# Side-chain chemistry of a minibinder against thymidylate kinase

The site on thymidylate kinase poses a mixed chemical problem: a binder must cover a largely helical patch of leucines, alanines and prolines while accommodating the charges and exposed backbone around it. Here a 94-residue minibinder undergoes rounds of swaps, each compared with the working design, the best so far. All structures and binding effects are computational predictions, not measurements.

Target: MIIVEGPDGAGKTTLIKSIQELTGFGIAPRVVSKETKALFDLKVWVEDNLDLGPHDAIYDRYRLISEFIYGPILRTTQQPGFTDIDWVLHNTKKLYKRLDPIVIYCLPPLEVIKGNLENDPDNTQVVNHIEQIYTAYLNKVAMDALLRPTRTIIHDYTDTYPGETEGFVLGLLADRKAERNTQ

Starting binder: RRRSRREFRFIIRIFLRVFRRLIRFYGAKFDDDDQKDDLLDKFFNSDDDDDDDLEDLFEELIDDLIEVLGNVDPDAAERFLRNLNRAYRVAEDN

Computed backbone of the complex, before any changes:
Amino acid sequence: MIIVEGPDGAGKTTLIKSIQELTGFGIAPRVVSKETKALFDLKVWVEDNLDLGPHDAIYDRYRLISEFIYGPILRTTQQPGFTDIDWVLHNTKKLYKRLDPIVIYCLPPLEVIKGNLENDPDNTQVVNHIEQIYTAYLNKVAMDALLRPTRTIIHDYTDTYPGETEGFVLGLLADRKAERNTQ
Amino acid sequence: RRRSRREFRFIIRIFLRVFRRLIRFYGAKFDDDDQKDDLLDKFFNSDDDDDDDLEDLFEELIDDLIEVLGNVDPDAAERFLRNLNRAYRVAEDN
């Protein structure tokens, strides 16, 4: 299970395609709730979907991660249970223990993201809140370091060699495969 | 309990990458570029092989991170610290 997280304009799409080509993994389908109440549905979504997703797949964001970053910033009236950081952290720890995902945060410098978003004006609310979103992603990276330091990857496409992040991911996948075969 | 020395180094490395990004973004509000360089030099020139100082270094890194953020956005600094403290508690509940 590979999760690629990050704001728009952070080089996420390019990284996902590159990892897909190298691993042969499919991109997991987005789970679309028939209910449009995304914040209330997150608790039900976690209970119903934590085990249903493909394990040999790439997730373009993961709802348990991204909803707690974007939801409070972009939704002005939210269910109180979605602001329950303790519930989020306990379920994040379960996800990490149970599925052991490789989580990649696409976080180039904020000025790079702002420059990319100025050239793509399709998401005015995201653009207006990009500083808050970026800070929330940095907070999530710091929280992940406390929960599980050895699986937290920061990808900065302006400061990495081509294929550097992908090679690290392939190394982690190879190590897991070797460990399963000997255990 | 206690984290291994290697695990603390991973945590510190991740926090330094977070801190560098926060300084790069919020540090444009410092009047003195030497203040930014002094903060970065404080953590990137330190020798991480000293076992007695790793926990103290980590606490100092968090304090400086929250101070930098707090000078620009005190509410964001409070949320950041609160979320870290809650993540720390959840990580200890193994």
């Amino acid at each position: 299970m590979i999760i690629v997280e990050g704001p728009d304009g952070a080089g996420k799409t390019t990284l996902i395609k590159s990892i897909q080509e190298l691993t042969g993994f499919g991109i997991a389908p987005r789970v679309v709730s028939k209910e449009t109440k995304a914040l209330f549905d997150l608790k039900v979504w976690v209970e119903d979907n934590l085990d249903l997703g493909p394990h040999d797949a790439i997730y373009d964001r993961y709802r348990l991660i991204s909803e707690f970053i974007y939801g409070p910033i972009l939704r002005t009236t939210q269910q109180p249970g979605f602001t329950d950081i303790d519930w989020v952290l306990h379920n994040t720890k379960k996800l990490y223990k149970r599925l052991d995902p490789i989580v990649i945060y696409c976080l180039p410098p904020l000025e790079v993201i702002k420059g990319n978003l100025e050239n793509d004006p399709d998401n005015t609310q995201v653009v207006n809140h990009i500083e808050q979103i970026y800070t929330a992603y940095l907070n999530k990276v710091a929280m992940d370091a406390l929960l599980r330091p050895t699986r937290t990857i920061i990808h900065d496409y302006t400061d990495t060699y081509p294929g550097e992040t992908e090679g690290f991911v392939l190394g982690l996948l190879a190590d897991r495969k070797a460990e399963r075969n000997t255990q | 309990r206690r984290r291994s020395r290697r695990e603390f180094r991973f945590i510190i490395r991740i926090f330094l990458r977070v801190f560098r990004r926060l300084i790069r973004f919020y540090g444009a509000k410092f009047d003195d570029d030497d203040q930014k360089d002094d903060l970065l030099d404080k953590f990137f020139n330190s020798d991480d092989d000293d076992d007695d100082d790793l926990e103290d270094l980590f606490e100092e890194l968090i304090d400086d991170l929250i101070e930098v953020l707090g000078n620009v956005d005190p509410d964001a600094a409070e949320r950041f610290l609160r979320n870290l403290n809650r993540a720390y508690r959840v990580a200890e509940d193994n």

## Round 1: p.Phe10Ile + p.Phe15Ile

Binder Phe10 rests on target Pro149 and Thr150, and Phe15 on target Ala142, Ala145 and Leu146. With both swaps present, predicted binding appears unaffected, and the working design stays. Ile10 keeps only Pro149 and Ile15 only Ala142, suggesting that smaller hydrophobic side chains suffice here.

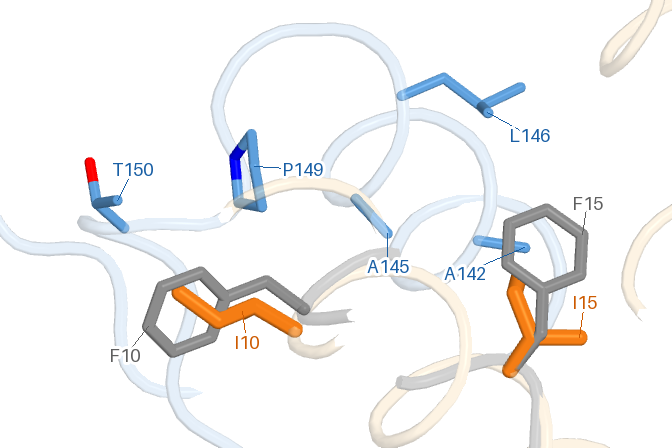
The p.Phe10Ile + p.Phe15Ile swaps near Ala142, Leu146 and Pro149, with old side chains gray, new ones orange and target residues blue. The close-ups each come from a single predicted structure, whose polar contacts are dashed; the text follows the consensus of the predictions, so the two can differ.

## Round 2: p.Asn83Trp + p.Ala87Trp

Binder Asn83 hydrogen-bonds to target Asn139 and, like Ala87, touches target Met143; Ala87 also meets target Leu89. Judged against the working design, the variant's predicted hold is far looser, and it is dropped. The tryptophans reach further, to target Phe68, Ile85, Thr92 and Leu147, but the Asn139 bond disappears. Their bulk may displace the helix.

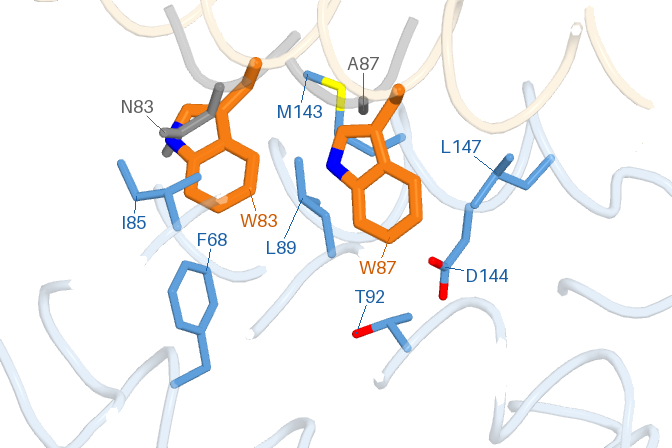
The p.Asn83Trp + p.Ala87Trp swaps near target Phe68, Leu89 and Met143.

## Round 3: p.Arg21Lys

Binder Arg21 forms a salt bridge with target Asp156, hydrogen-bonds to the Leu107 backbone and lies against Tyr134 and Leu138. With this swap, the modelled association seems to hold, and the working design is unchanged. Lysine loses Tyr134 but preserves both polar links, probably because it remains long and cationic.

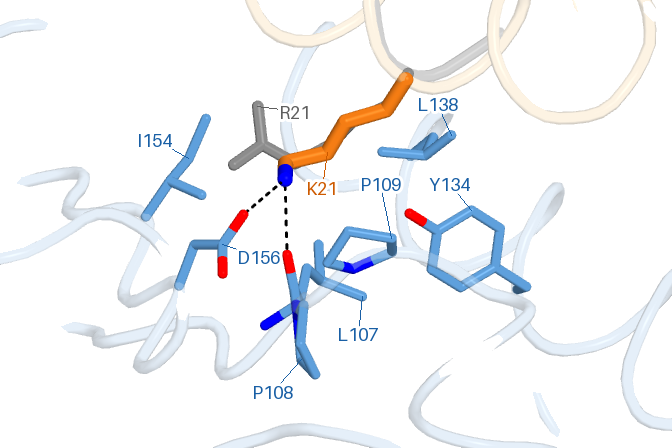
The p.Arg21Lys swap near target Leu107, Leu138 and Asp156.

## Round 4: p.Arg3Asp + p.Val18Ala

Binder Arg3 hydrogen-bonds to the backbone of target Leu146, while Val18 sits on target Leu138 and Val141. In the presence of these swaps, predicted binding appears greatly diminished, so neither is kept. No reliable pose emerges. Charge reversal, lost hydrophobic packing or both could be responsible.

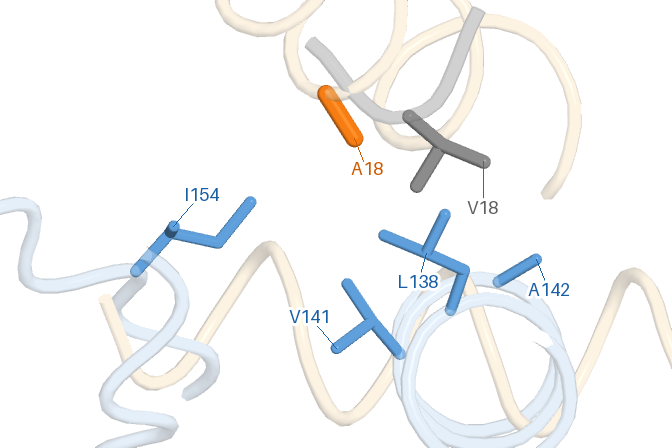
The p.Val18Ala swap, overlaid on the earlier pose, near target Leu138 and Val141.

## Round 5: p.Phe10His + p.Phe25Ala

Binder Phe10 covers target Pro149 and Thr150, and Phe25 meets target Leu110 and Glu131. Against the working design, this variant's computed hold is firmer, and it takes over. His10 retains Pro149 and Ala25 retains Leu110, while binder Tyr26 gains contact with target Glu131, including a backbone hydrogen bond. Removing a ring may let this neighbor settle, although neither swap can be credited alone.

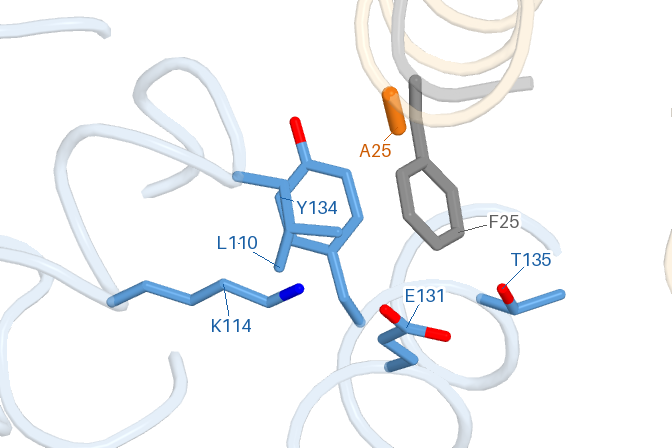
The p.Phe25Ala swap near target Leu110, Glu131 and Tyr134.

## Round 6: p.Leu84Tyr

Binder Leu84 lies against target Ala142 and Met143. With tyrosine, the predicted association seems to improve, giving a new working design. Tyr84 contacts target Leu146 instead; binder Leu22 and Tyr26 now rest on target Thr135, though Tyr26 loses its Glu131 hydrogen bond. The broad ring plausibly covers the nonpolar Leu146 while slightly reseating the binder.

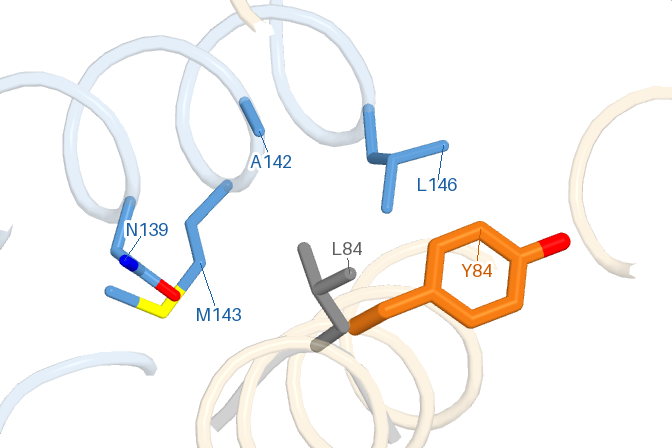
The p.Leu84Tyr swap near target Ala142, Met143 and Leu146.

## Round 7: p.Arg3Ile

Binder Arg3 hydrogen-bonds to the target's Leu146 backbone. In the presence of isoleucine, modelled binding appears sharply diminished, and arginine stays. Ile3 finds no lasting partner, and binder Asn83 loses its bond to target Asn139. Like aspartate earlier, isoleucine lacks a side-chain hydrogen-bond donor, which may explain the loss.

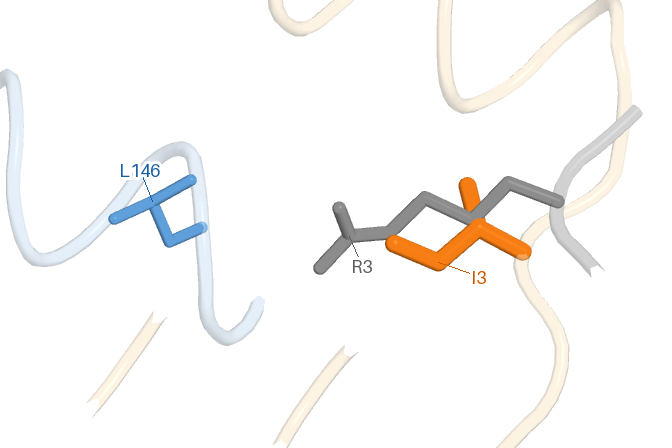
The p.Arg3Ile swap near target Leu146.

## Round 8: p.His10Ile + p.Asp93Ala

Binder His10 now only grazes target Pro149 and Thr150, while binder Asp93 makes a backbone hydrogen bond with target Lys93. Relative to the working design, the predicted hold is looser, and the pair is discarded. Ile10 leans on Pro149, but Ala93 has no persistent contact, so a released tail may outweigh the added packing.

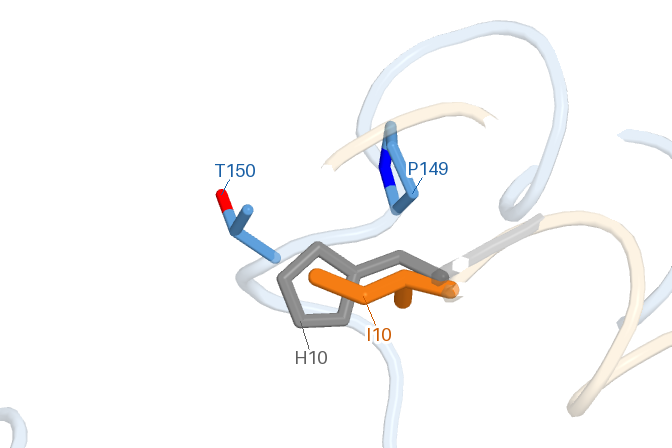
The p.His10Ile swap near target Pro149 and Thr150.

## Round 9: p.Asp93Ala

Binder Asp93, linked to target Lys93, now changes alone. With this swap, the computed association seems to deteriorate greatly, and aspartate is retained. Ala93 again disengages, and binder Leu22 and Tyr26 stop packing against target Thr135. Although the lost bond involves backbone, the negative charge may help keep the tail near the lysine.

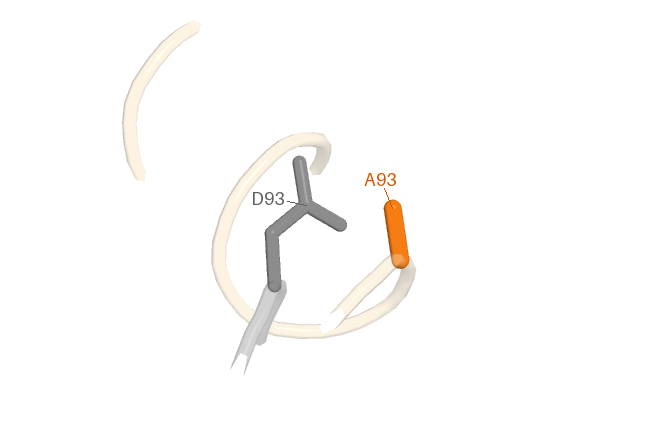
The p.Asp93Ala swap, with the old binder overlaid on the new pose and no target residue near enough to draw.

## Round 10: p.Asp51Gly

Binder Asp51 occupies a loop without steady contact with the target. In the presence of glycine, predicted binding appears severely diminished, and the swap is rejected. Gly51 has no partner either, yet the distant packing on target Thr135 disappears. Local contacts do not explain this; glycine may make the binder's loop too flexible.

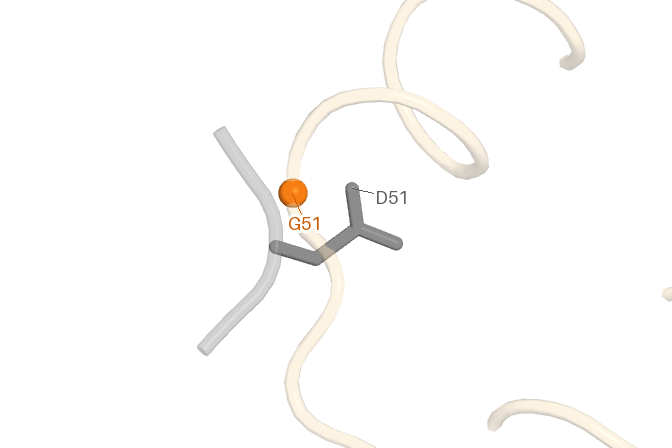
The p.Asp51Gly swap, with the old binder overlaid on the new pose and no target residue within drawing range.

## Round 11: p.Arg21Lys + p.Asp93Ala

Binder Arg21 engages target Leu107, Leu138 and Asp156, and binder Asp93 engages target Lys93. Judged against the working design, the modelled hold is neither firmer nor looser, so nothing is carried forward. Lys21 preserves those contacts, while Ala93 merely brushes Lys93. The contacts do not explain why alanine is tolerated here, which weakens the charge argument of round 9.

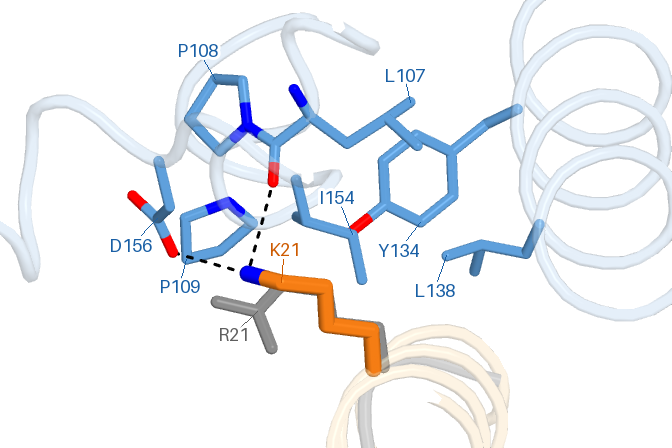
The p.Arg21Lys swap near target Leu107, Leu138 and Asp156.

## Round 12: p.Arg21Lys

Binder Arg21, bonded to target Leu107 and Asp156, now changes alone. With lysine, the predicted association seems to deteriorate, and arginine remains. Lys21 makes the same contacts, leaving the decline unexplained. Given rounds 3 and 11, its effect apparently depends on the surrounding sequence.

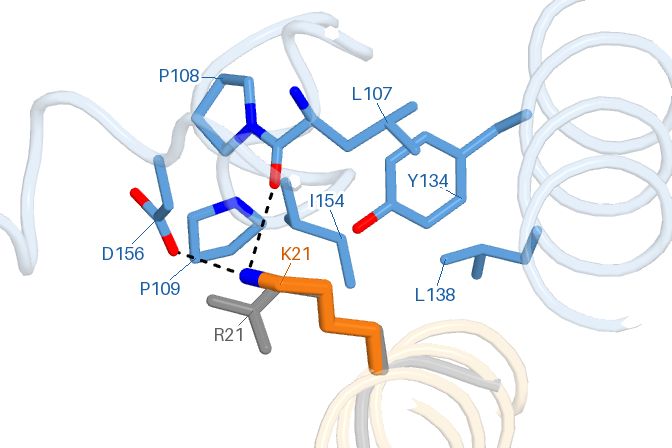
The p.Arg21Lys swap near target Leu107, Tyr134 and Asp156.

## Round 13: p.Arg24Leu + p.Val90Asp

Binder Arg24 touches target Pro109 and forms a salt bridge with Glu111. Binder Val90 nestles against target Leu89, His90 and Leu147, with a backbone hydrogen bond to Lys93. With both swaps present, computed binding appears greatly diminished, and both are abandoned. Leu24 keeps only Pro109, and Asp90 disengages. The broken ion pair and a charge facing leucines are both plausible causes.

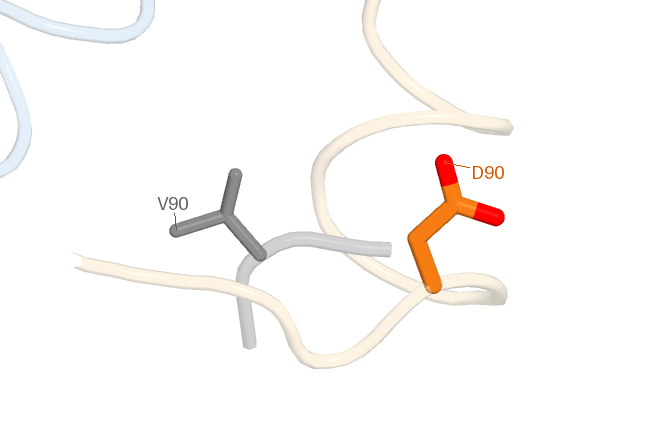
The p.Val90Asp swap, with the old binder overlaid on the new pose and no target residue close enough to show.

## Round 14: p.Arg86Tyr

Binder Arg86 lies along target Ile85 and Asp86, forming a salt bridge with the latter. Compared with the working design, the variant's predicted hold is looser, and it is set aside. Tyr86 touches both residues but cannot pair charges, the likely cost; nearby, binder Ala87 and Ala91 also lose packing.

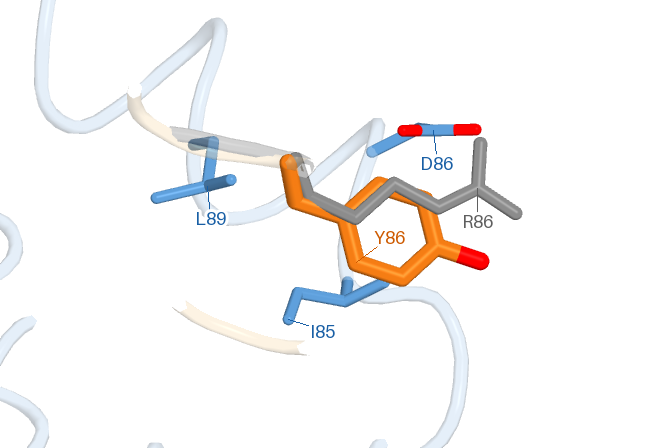
The p.Arg86Tyr swap near target Ile85, Asp86 and Leu89.

## Round 15: p.Leu22Lys + p.Ala87Leu

Binder Leu22 covers target Thr135 and Leu138, and Ala87 meets target Leu89 and Met143. With these swaps, the modelled association seems to deteriorate drastically, leaving the working design in place. The complex has no dependable pose. A buried charge at 22 or crowding at 87 could account for this.

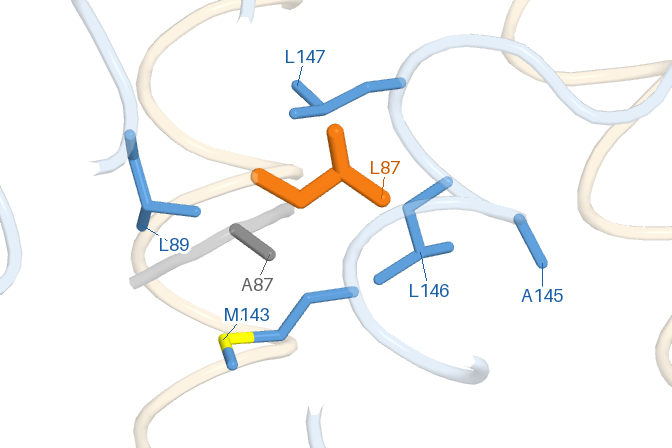
The p.Ala87Leu swap, overlaid on the earlier pose, near target Leu89, Met143 and Leu147.

## Round 16: p.Arg17Tyr + p.Ala87Met

Binder Arg17 lies against target Ile154 and hydrogen-bonds to its backbone; Ala87 meets target Leu89 and Met143. In the presence of this pair, predicted binding appears greatly diminished, and neither is adopted. Tyr17 bonds to target Leu107 and Asp156 instead, and Met87 trades Leu89 for Leu147. Several of the binder's first-helix hydrophobic contacts rearrange, suggesting a poorer fit.

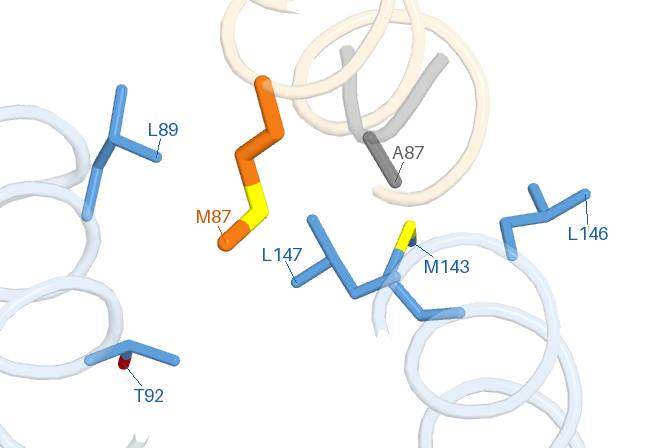
The p.Ala87Met swap near target Leu89, Met143 and Leu147.

## The resulting design

The best design carries p.Phe10His + p.Phe25Ala + p.Leu84Tyr. It is predicted to bind better than the starting binder, through a confidently modelled interface.

Final binder: RRRSRREFRHIIRIFLRVFRRLIRAYGAKFDDDDQKDDLLDKFFNSDDDDDDDLEDLFEELIDDLIEVLGNVDPDAAERFLRNYNRAYRVAEDN

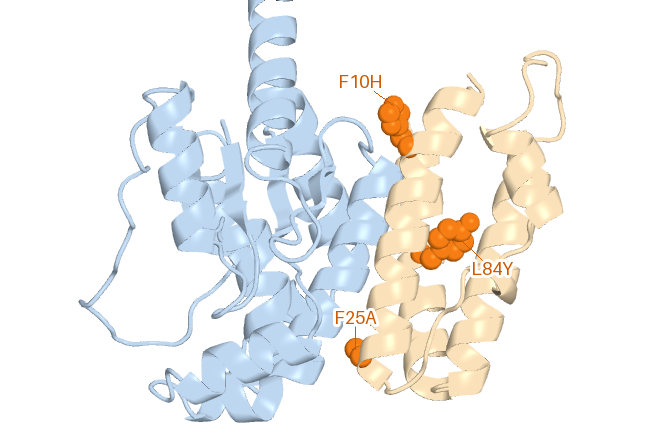
The whole final complex, with the target pale blue, the binder pale orange and side chains that differ from the start as orange spheres.

## What the target asks of a binder

The predictions favor a hydrophobic center, with binder positions 11, 14, 15, 18 and 22 covering the target from Thr135 to Pro149, Tyr84 on target Leu146, and Val90 against target Leu89 and Leu147. Binder positions 10 and 25 need no phenylalanine; histidine and alanine together do better.

Around this center, the models favor arginines at binder positions 3 and 17 for target backbone, and at 21, 24 and 86 for target Asp156, Glu111 and Asp86. Single swaps support 3 and 86 most clearly. Binder Asn83, which bonds to target Asn139, is worth keeping, as are Asp51 and, less consistently, Asp93.

The predictions discourage glycine at binder position 51, charges at 22 or 90, and enlargement of Ala87, although the last two cautions rest only on paired swaps.